User: A phenylalanine on a loop stands out at this site on cytidine deaminase from Gammaproteobacteria. I have a 75-residue minibinder for it.

Target: VRTQSGKILTSVAPDVKNDALSLCMEVGAYLEAHKLNEVVTHSLCICREDEHGEFLVLSPCGICQERLVHWGGDVRAAISTEKNELVCKTLRELMPHHWSIVNGKAL

Starting binder: AVPIPDAVGRAVARVIDRYRARDPDPVIPMSEINRAIDRAIERLRRQAQRNPPLRRRFRRMMRQLRRLSIRLTPA

Folding the sequences together gives this model.
Amino acid sequence: VRTQSGKILTSVAPDVKNDALSLCMEVGAYLEAHKLNEVVTHSLCICREDEHGEFLVLSPCGICQERLVHWGGDVRAAISTEKNELVCKTLRELMPHHWSIVNGKAL
Amino acid sequence: AVPIPDAVGRAVARVIDRYRARDPDPVIPMSEINRAIDRAIERLRRQAQRNPPLRRRFRRMMRQLRRLSIRLTPA
């Protein structure tokens, strides 16, 4: 996660014994941004199958997309692609029909 | 000692910043990203080998990297 001030915040997914307690790998960095009163502008999630594999880009899940909405529709998130290239889209592009549009504005 | 996720995040950010110097919405091959990650990890591995107590800590940290989330893209 990159903030408007240019800070880079990182996090990893927690190990859990019960999958109901699982958190997306992004959550730690989002919470740190809140603690530091930083504005998130960009998010990148990567994963690999094992220690010897290559990292792949993961699109944010729907829950993480909603968490990023706190910082607005201009936030850019890296998305999964067939070629595994780092490509970003805005939250507005990812959620063009977000429920908040009933308030008169897209994200 | 910088934690492995932070070192990886900074290496990735440097690659992204390089591409964004020419294109505000770049398409970056993940081979460039993975190469930068591998170099950062190797540097940390060498540091851990020079300090035996850090070698065990390094191994635990490498396990954590299986599911890394990086909040890194240029503003």
């Amino acid at each position: 996660v990159r903030t408007q001030s240019g800070k880079i915040l990182t996090s990893v997914a927690p190990d859990v014994k019960n999958d109901a307690l699982s958190l997306c790998m992004e959550v730690g960095a989002y919470l740190e941004a809140h603690k530091l009163n930083e504005v998130v502008t960009h998010s990148l999630c990567i994963c690999r199958e094992d220690e010897h594999g290559e990292f792949l880009v993961l699109s944010p899940c729907g829950i993480c997309q909603e968490r990023l909405v706190h910082w607005g529709g201009d936030v850019r998130a890296a998305i999964s692609t067939e070629k595994n290239e780092l490509v970003c889209k805005t939250l507005r592009e990812l959620m063009p029909h977000h429920w908040s549009i009933v308030n008169g504005k897209a994200l | 000692a910088v934690p492995i996720p932070d070192a990886v995040g900074r290496a990735v950010a440097r690659v992204i910043d390089r591409y964004r110097a020419r294109d505000p919405d770049p398409v970056i091959p993940m081979s460039e990203i993975n190469r930068a990650i591998d170099r950062a990890i190797e540097r940390l591995r060498r540091q851990a080998q020079r300090n035996p107590p850090l070698r065990r800590r390094f191994r635990r940290m490498m396990r954590q990297l299986r599911r890394l989330s990086i909040r890194l893209t240029p503003a």

How do they fit together?

Reply: The binder's strand pairs with target strands through backbone hydrogen bonds, while its second helix rests against the target's Phe55 and Leu86. However believable, all structures and binding effects here are computed, not measured.

User: The first trial mutates the binder with Arg71Val. What happens?

Reply: Predicted affinity rises, and this becomes the working design. On the binder's strand, arginine touches the target's Val1, Glu26, Ala29, Tyr30 and Ser43. Valine keeps Ala29 and Tyr30 and reaches Leu9 and Val40, suggesting that a compact nonpolar side chain suits this patch. The pose also shifts, and binder Met30 gains contacts.

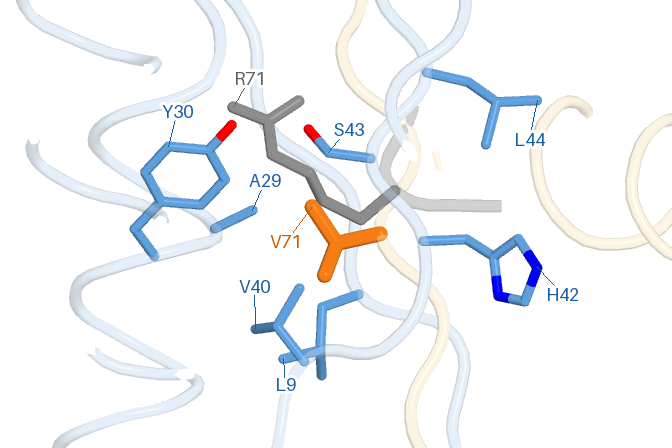
Arg71Val, with the old side chain gray, the new one orange, and target residues including Leu9, Ala29, Tyr30 and Val40 blue. Each close-up shows one of several predicted models, with close polar atoms joined by dashes; the text follows the consensus of the predictions, so the two can differ.

User: What about Thr73Ala, in the loop after that strand?

Reply: Computed binding goes down. Alanine keeps the backbone pairing with target Lys7 but loses threonine's additional hydrogen bond and its packing against Lys7, Glu38 and Val39. A methyl group is probably too small here.

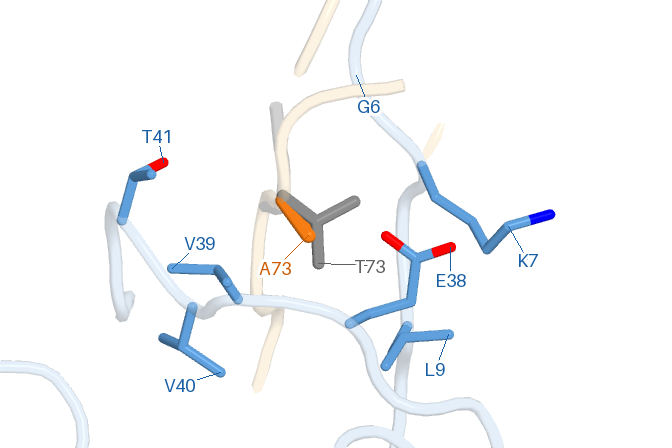
Thr73Ala beside target Lys7, Glu38 and Val39.

User: And Pro29Val, just before the second helix?

Reply: The calculation disfavors it. Proline only grazes target Asn84 and Glu85, and valine makes no lasting contact. Neighboring binder Met30 loses its recent gains, so proline's rigid ring may help position it.

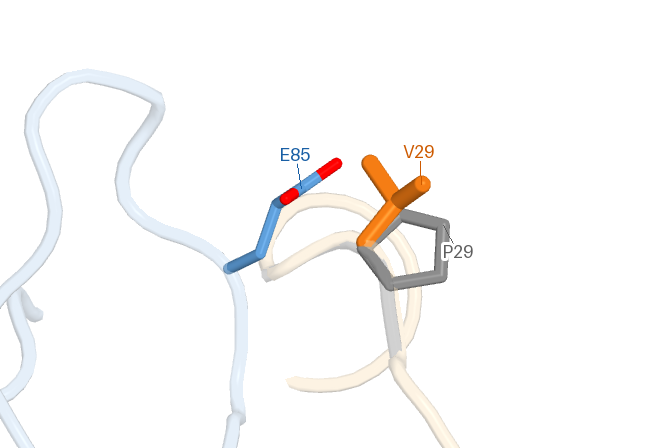
Pro29Val near target Glu85.

User: What do Met62Leu, in the third helix, and Thr73Leu do together?

Reply: Predicted affinity is much higher, and both join the working design. Position 62 keeps its backbone hydrogen bond to target Arg48. Leu73 gives up threonine's side-chain hydrogen bond but reaches the target's Leu9 and Val40. That nonpolar packing is a plausible cause, though neither mutation is tested alone.

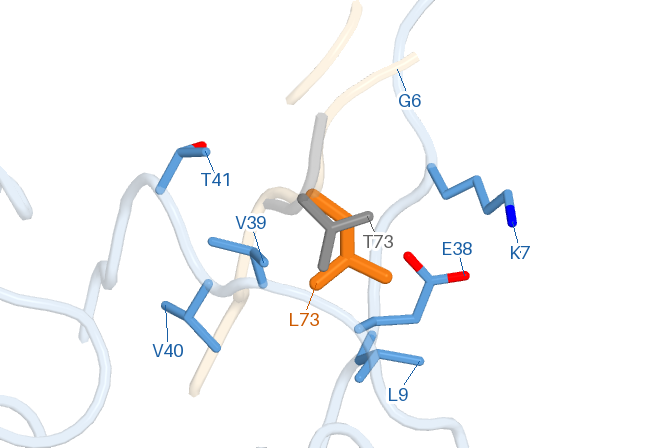
Thr73Leu among target Lys7, Leu9, Glu38 and Val40.

User: How about Leu72Arg, on the strand, with Leu73Thr?

Reply: The pair is predicted to weaken binding. Arg72 keeps its backbone bonds but stops packing against target His42, while Thr73 loses target Val40. Either loss could matter, and both leucines stay.

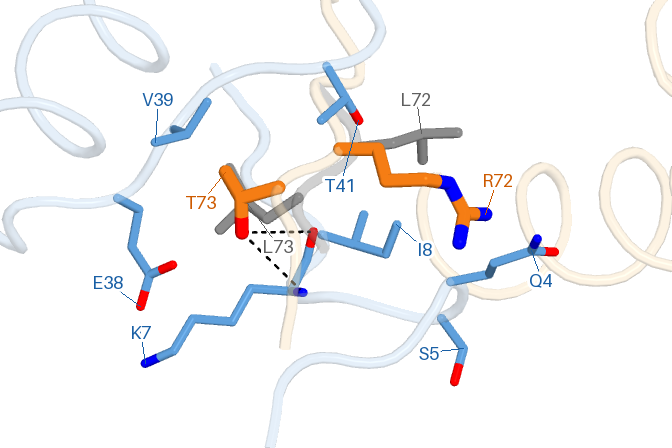
Leu72Arg and Leu73Thr with target Lys7, Ile8, Glu38 and Thr41.

User: What does Pro5His do in the first helix?

Reply: Predicted affinity is essentially unchanged. Either ring rests against target Val12, and the working design keeps proline.

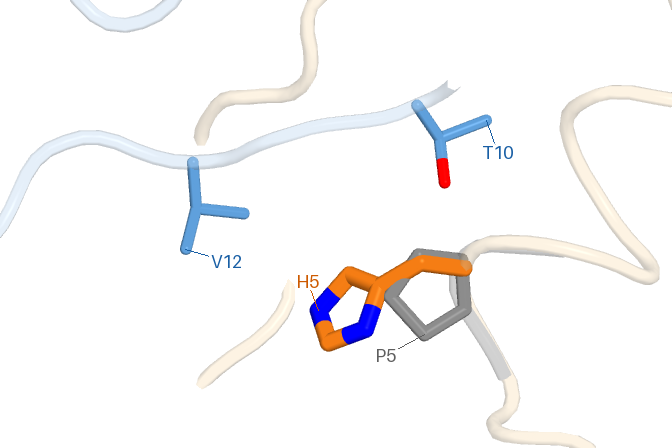
Pro5His beside target Thr10 and Val12.

User: And Asp25Asn with Ser69Ala?

Reply: Computed binding goes up, so both are carried forward. At loop position 25, a salt bridge to target Arg76 becomes a hydrogen bond. On the strand, Ala69 keeps serine's contacts with target Ser11, Met25 and Glu26. Binder Ile28 gains packing against target Leu86, but the contacts do not reveal which mutation helps.

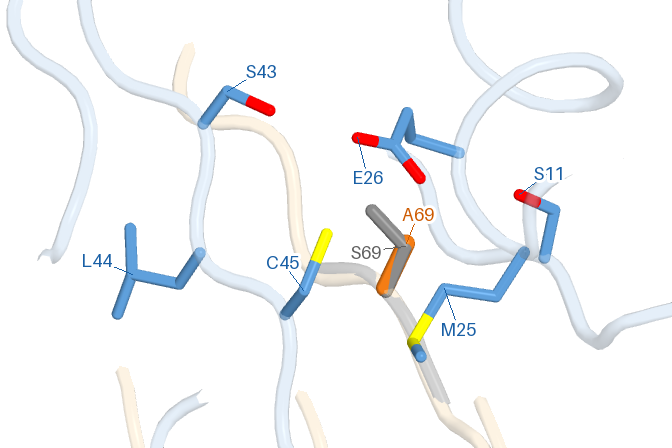
Ser69Ala near target Ser11, Met25 and Glu26.

User: What comes of Leu62Ile plus Leu73Lys?

Reply: Predicted affinity falls sharply. Position 62 keeps its backbone bond. Lys73 forms a salt bridge with target Glu38, but loses Leu9 and Val40 and brings its positive charge close to the target's Lys7. Lost packing and repulsion may outweigh the bridge, although Ile62 could contribute.

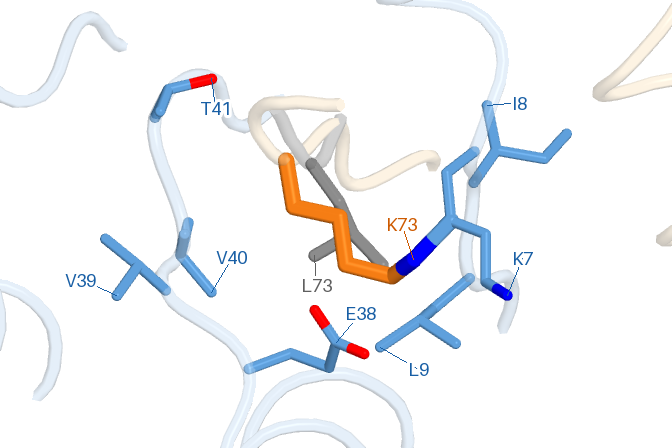
Leu73Lys among target Lys7, Leu9, Glu38 and Val40.

User: How does Pro5His fare on the current working design?

Reply: Computed binding stays about level, and proline remains. Histidine now only brushes target Thr10 and Val12, suggesting that close packing here matters little.

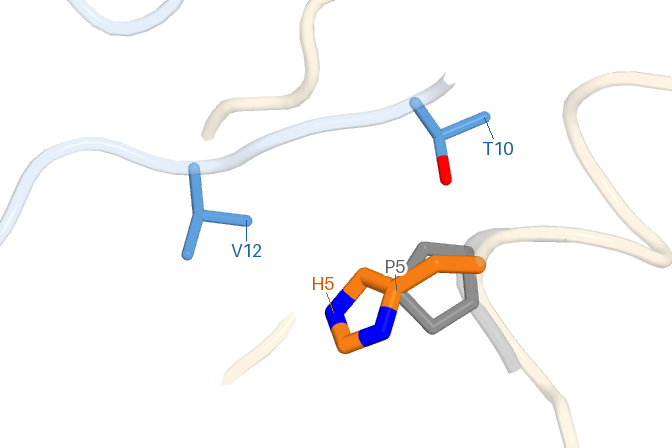
Pro5His with target Thr10 and Val12.

User: What about Met30Ile with Leu68Ile?

Reply: This combination is disfavored by the calculation. In the second helix, Ile30 loses methionine's contacts with target Phe55 and Leu56. On the strand, Ile68 keeps target Ile46 and adds Phe55, which binder Leu65 no longer touches. Methionine's flexible reach may fit better, but the two effects cannot be separated.

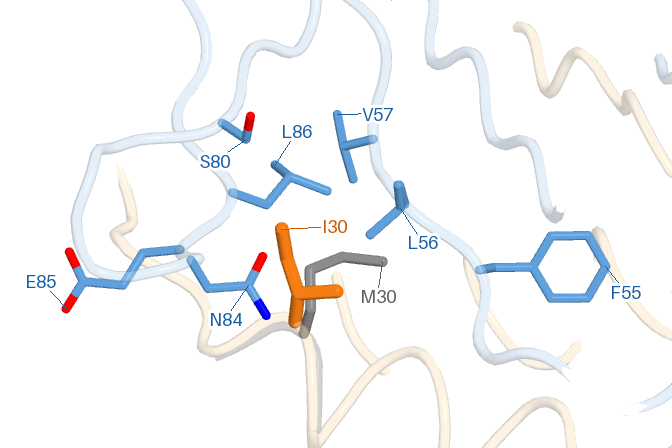
Met30Ile among target Phe55, Leu56, Val57 and Leu86.

User: And Arg63Lys, in the third helix?

Reply: Predicted affinity holds roughly steady. Lysine still lies against target Glu51 without arginine's salt bridge, so that bridge seems dispensable. The working design retains arginine.

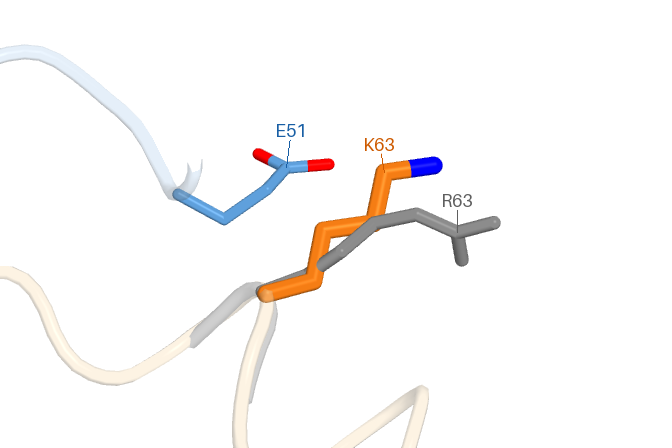
Arg63Lys beside target Glu51.

User: What if Arg63Lys comes with Ala75Gly?

Reply: Predicted affinity is lower. Lysine again loses the bridge, while the binder's terminal residue only skims target Lys7 either way. The previous trial points toward glycine or the combination, but the contacts offer no explanation.

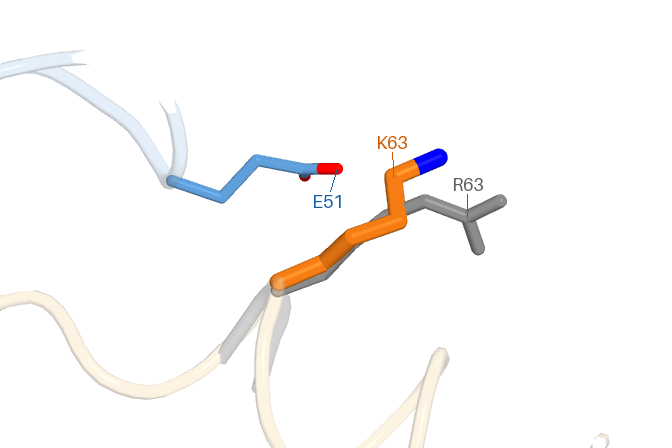
Arg63Lys with target Glu51.

User: What happens with Arg66His, in the loop before the strand?

Reply: Computed binding goes down steeply. Histidine keeps the backbone bond to target Arg48 and even adds packing there, while binder Met30 loses target Leu56. These modest changes do not readily explain so large a drop.

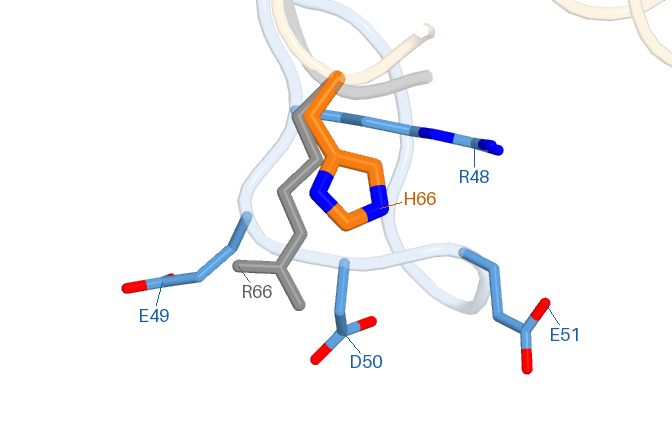
Arg66His near target Arg48, Glu49, Asp50 and Glu51.

User: How about Arg22Gln and Pro53Arg?

Reply: Predicted affinity is about the same, and neither is kept. These positions, in the first and third helices, have no stable contact with the target before or after.

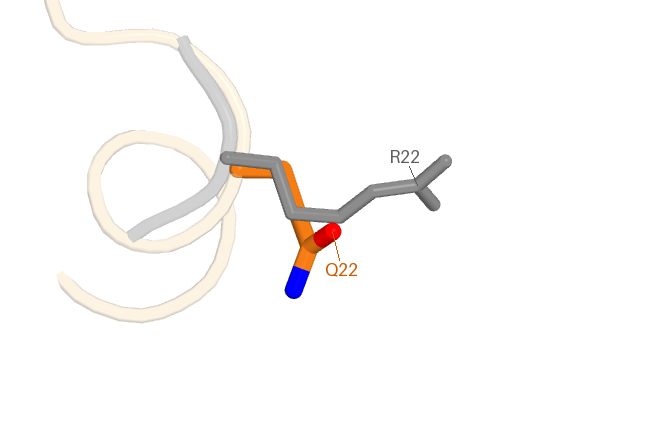
Arg22Gln, with no target residue near enough to show.

User: And Gly9Glu, in the first helix, with Val71Glu?

Reply: The calculation strongly disfavors them, and the binder can no longer be placed reliably, so the new contacts are unknown. Beforehand, Gly9 lightly touches target Ile8 and Thr10, and Val71 sits in the nonpolar patch. Burying a charge there would probably be costly, though crowding at position 9 is also possible.

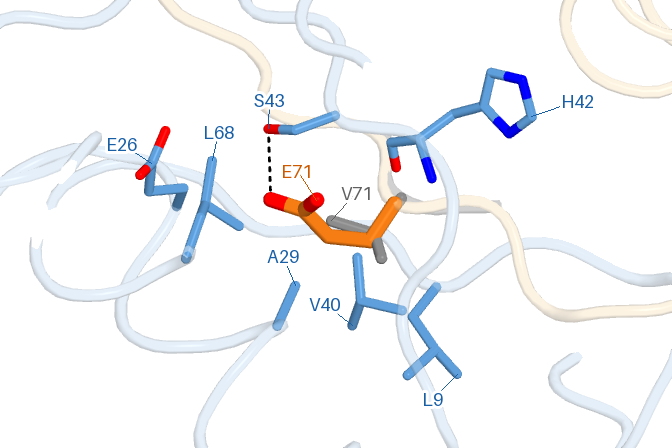
Val71Glu with target Leu9, Glu26, Ala29 and Val40.

User: What does Ile70Leu do on the strand?

Reply: It is predicted to weaken binding. Leucine preserves the backbone bond to target Leu44 and adds packing against it, so the contacts leave the result unexplained. Isoleucine's greater preference for strands may play a part.

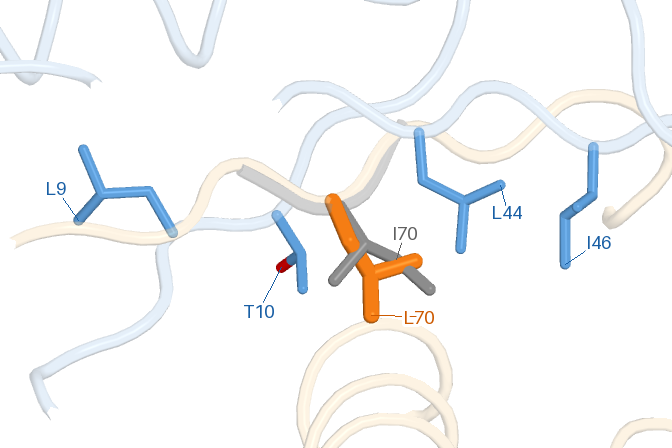
Ile70Leu beside target Leu9, Thr10, Leu44 and Ile46.

User: What about Arg20His, in the first helix, with Leu73Arg?

Reply: Predicted affinity is far lower. His20 loses a glancing contact with target His42. Arg73 forms a salt bridge to target Glu38 but leaves Leu9 and Val40, as lysine does. This again suggests that charge is a poor substitute for nonpolar packing here, although the mutation is not isolated.

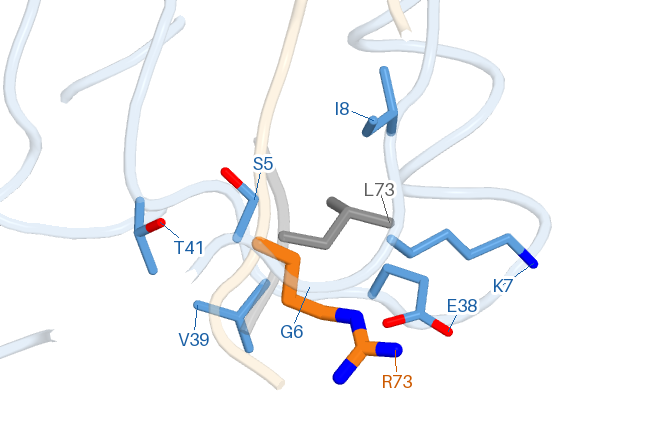
Leu73Arg near target Gly6, Lys7 and Glu38.

User: Which design comes out best overall?

Reply: The working design carrying Asp25Asn, Met62Leu, Ser69Ala, Arg71Val and Thr73Leu. Its predicted affinity is far higher than the starting binder's, and its interface is modelled with confidence.

Final binder: AVPIPDAVGRAVARVIDRYRARDPNPVIPMSEINRAIDRAIERLRRQAQRNPPLRRRFRRMLRQLRRLAIVLLPA

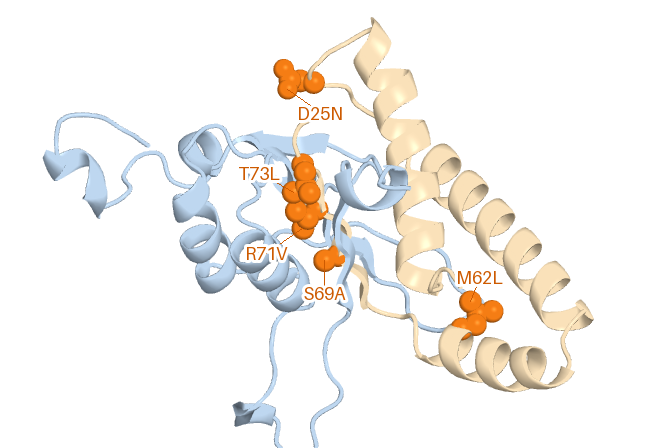
The final complex, with the target pale blue, the binder pale orange and side chains that differ from the start as orange spheres.

User: So what does this target want from a binder?

Reply: The predictions favor a binder strand, around positions 68 to 72, that pairs with the target's backbone, with nonpolar side chains facing target Leu9 and Val40. That means compact valine at 71 and, judging from paired mutations, leucine at 73. Isoleucine is preferred to leucine at 70, and arginine to histidine at 66, while Leu72 seems worth keeping.

Around target Phe55 and Leu86, the favored design places flexible Met30, preceded by Pro29 and accompanied by nonpolar Ile28, Ile33 and Ile37. Binder Asn25, Leu62 and Ala69 are supported only as members of pairs, and the mutations tried at 5, 22 and 53 change little.

The predictions argue against shrinking position 73 to alanine, and against charged side chains at 71 through 73, even where a salt bridge to target Glu38 is available.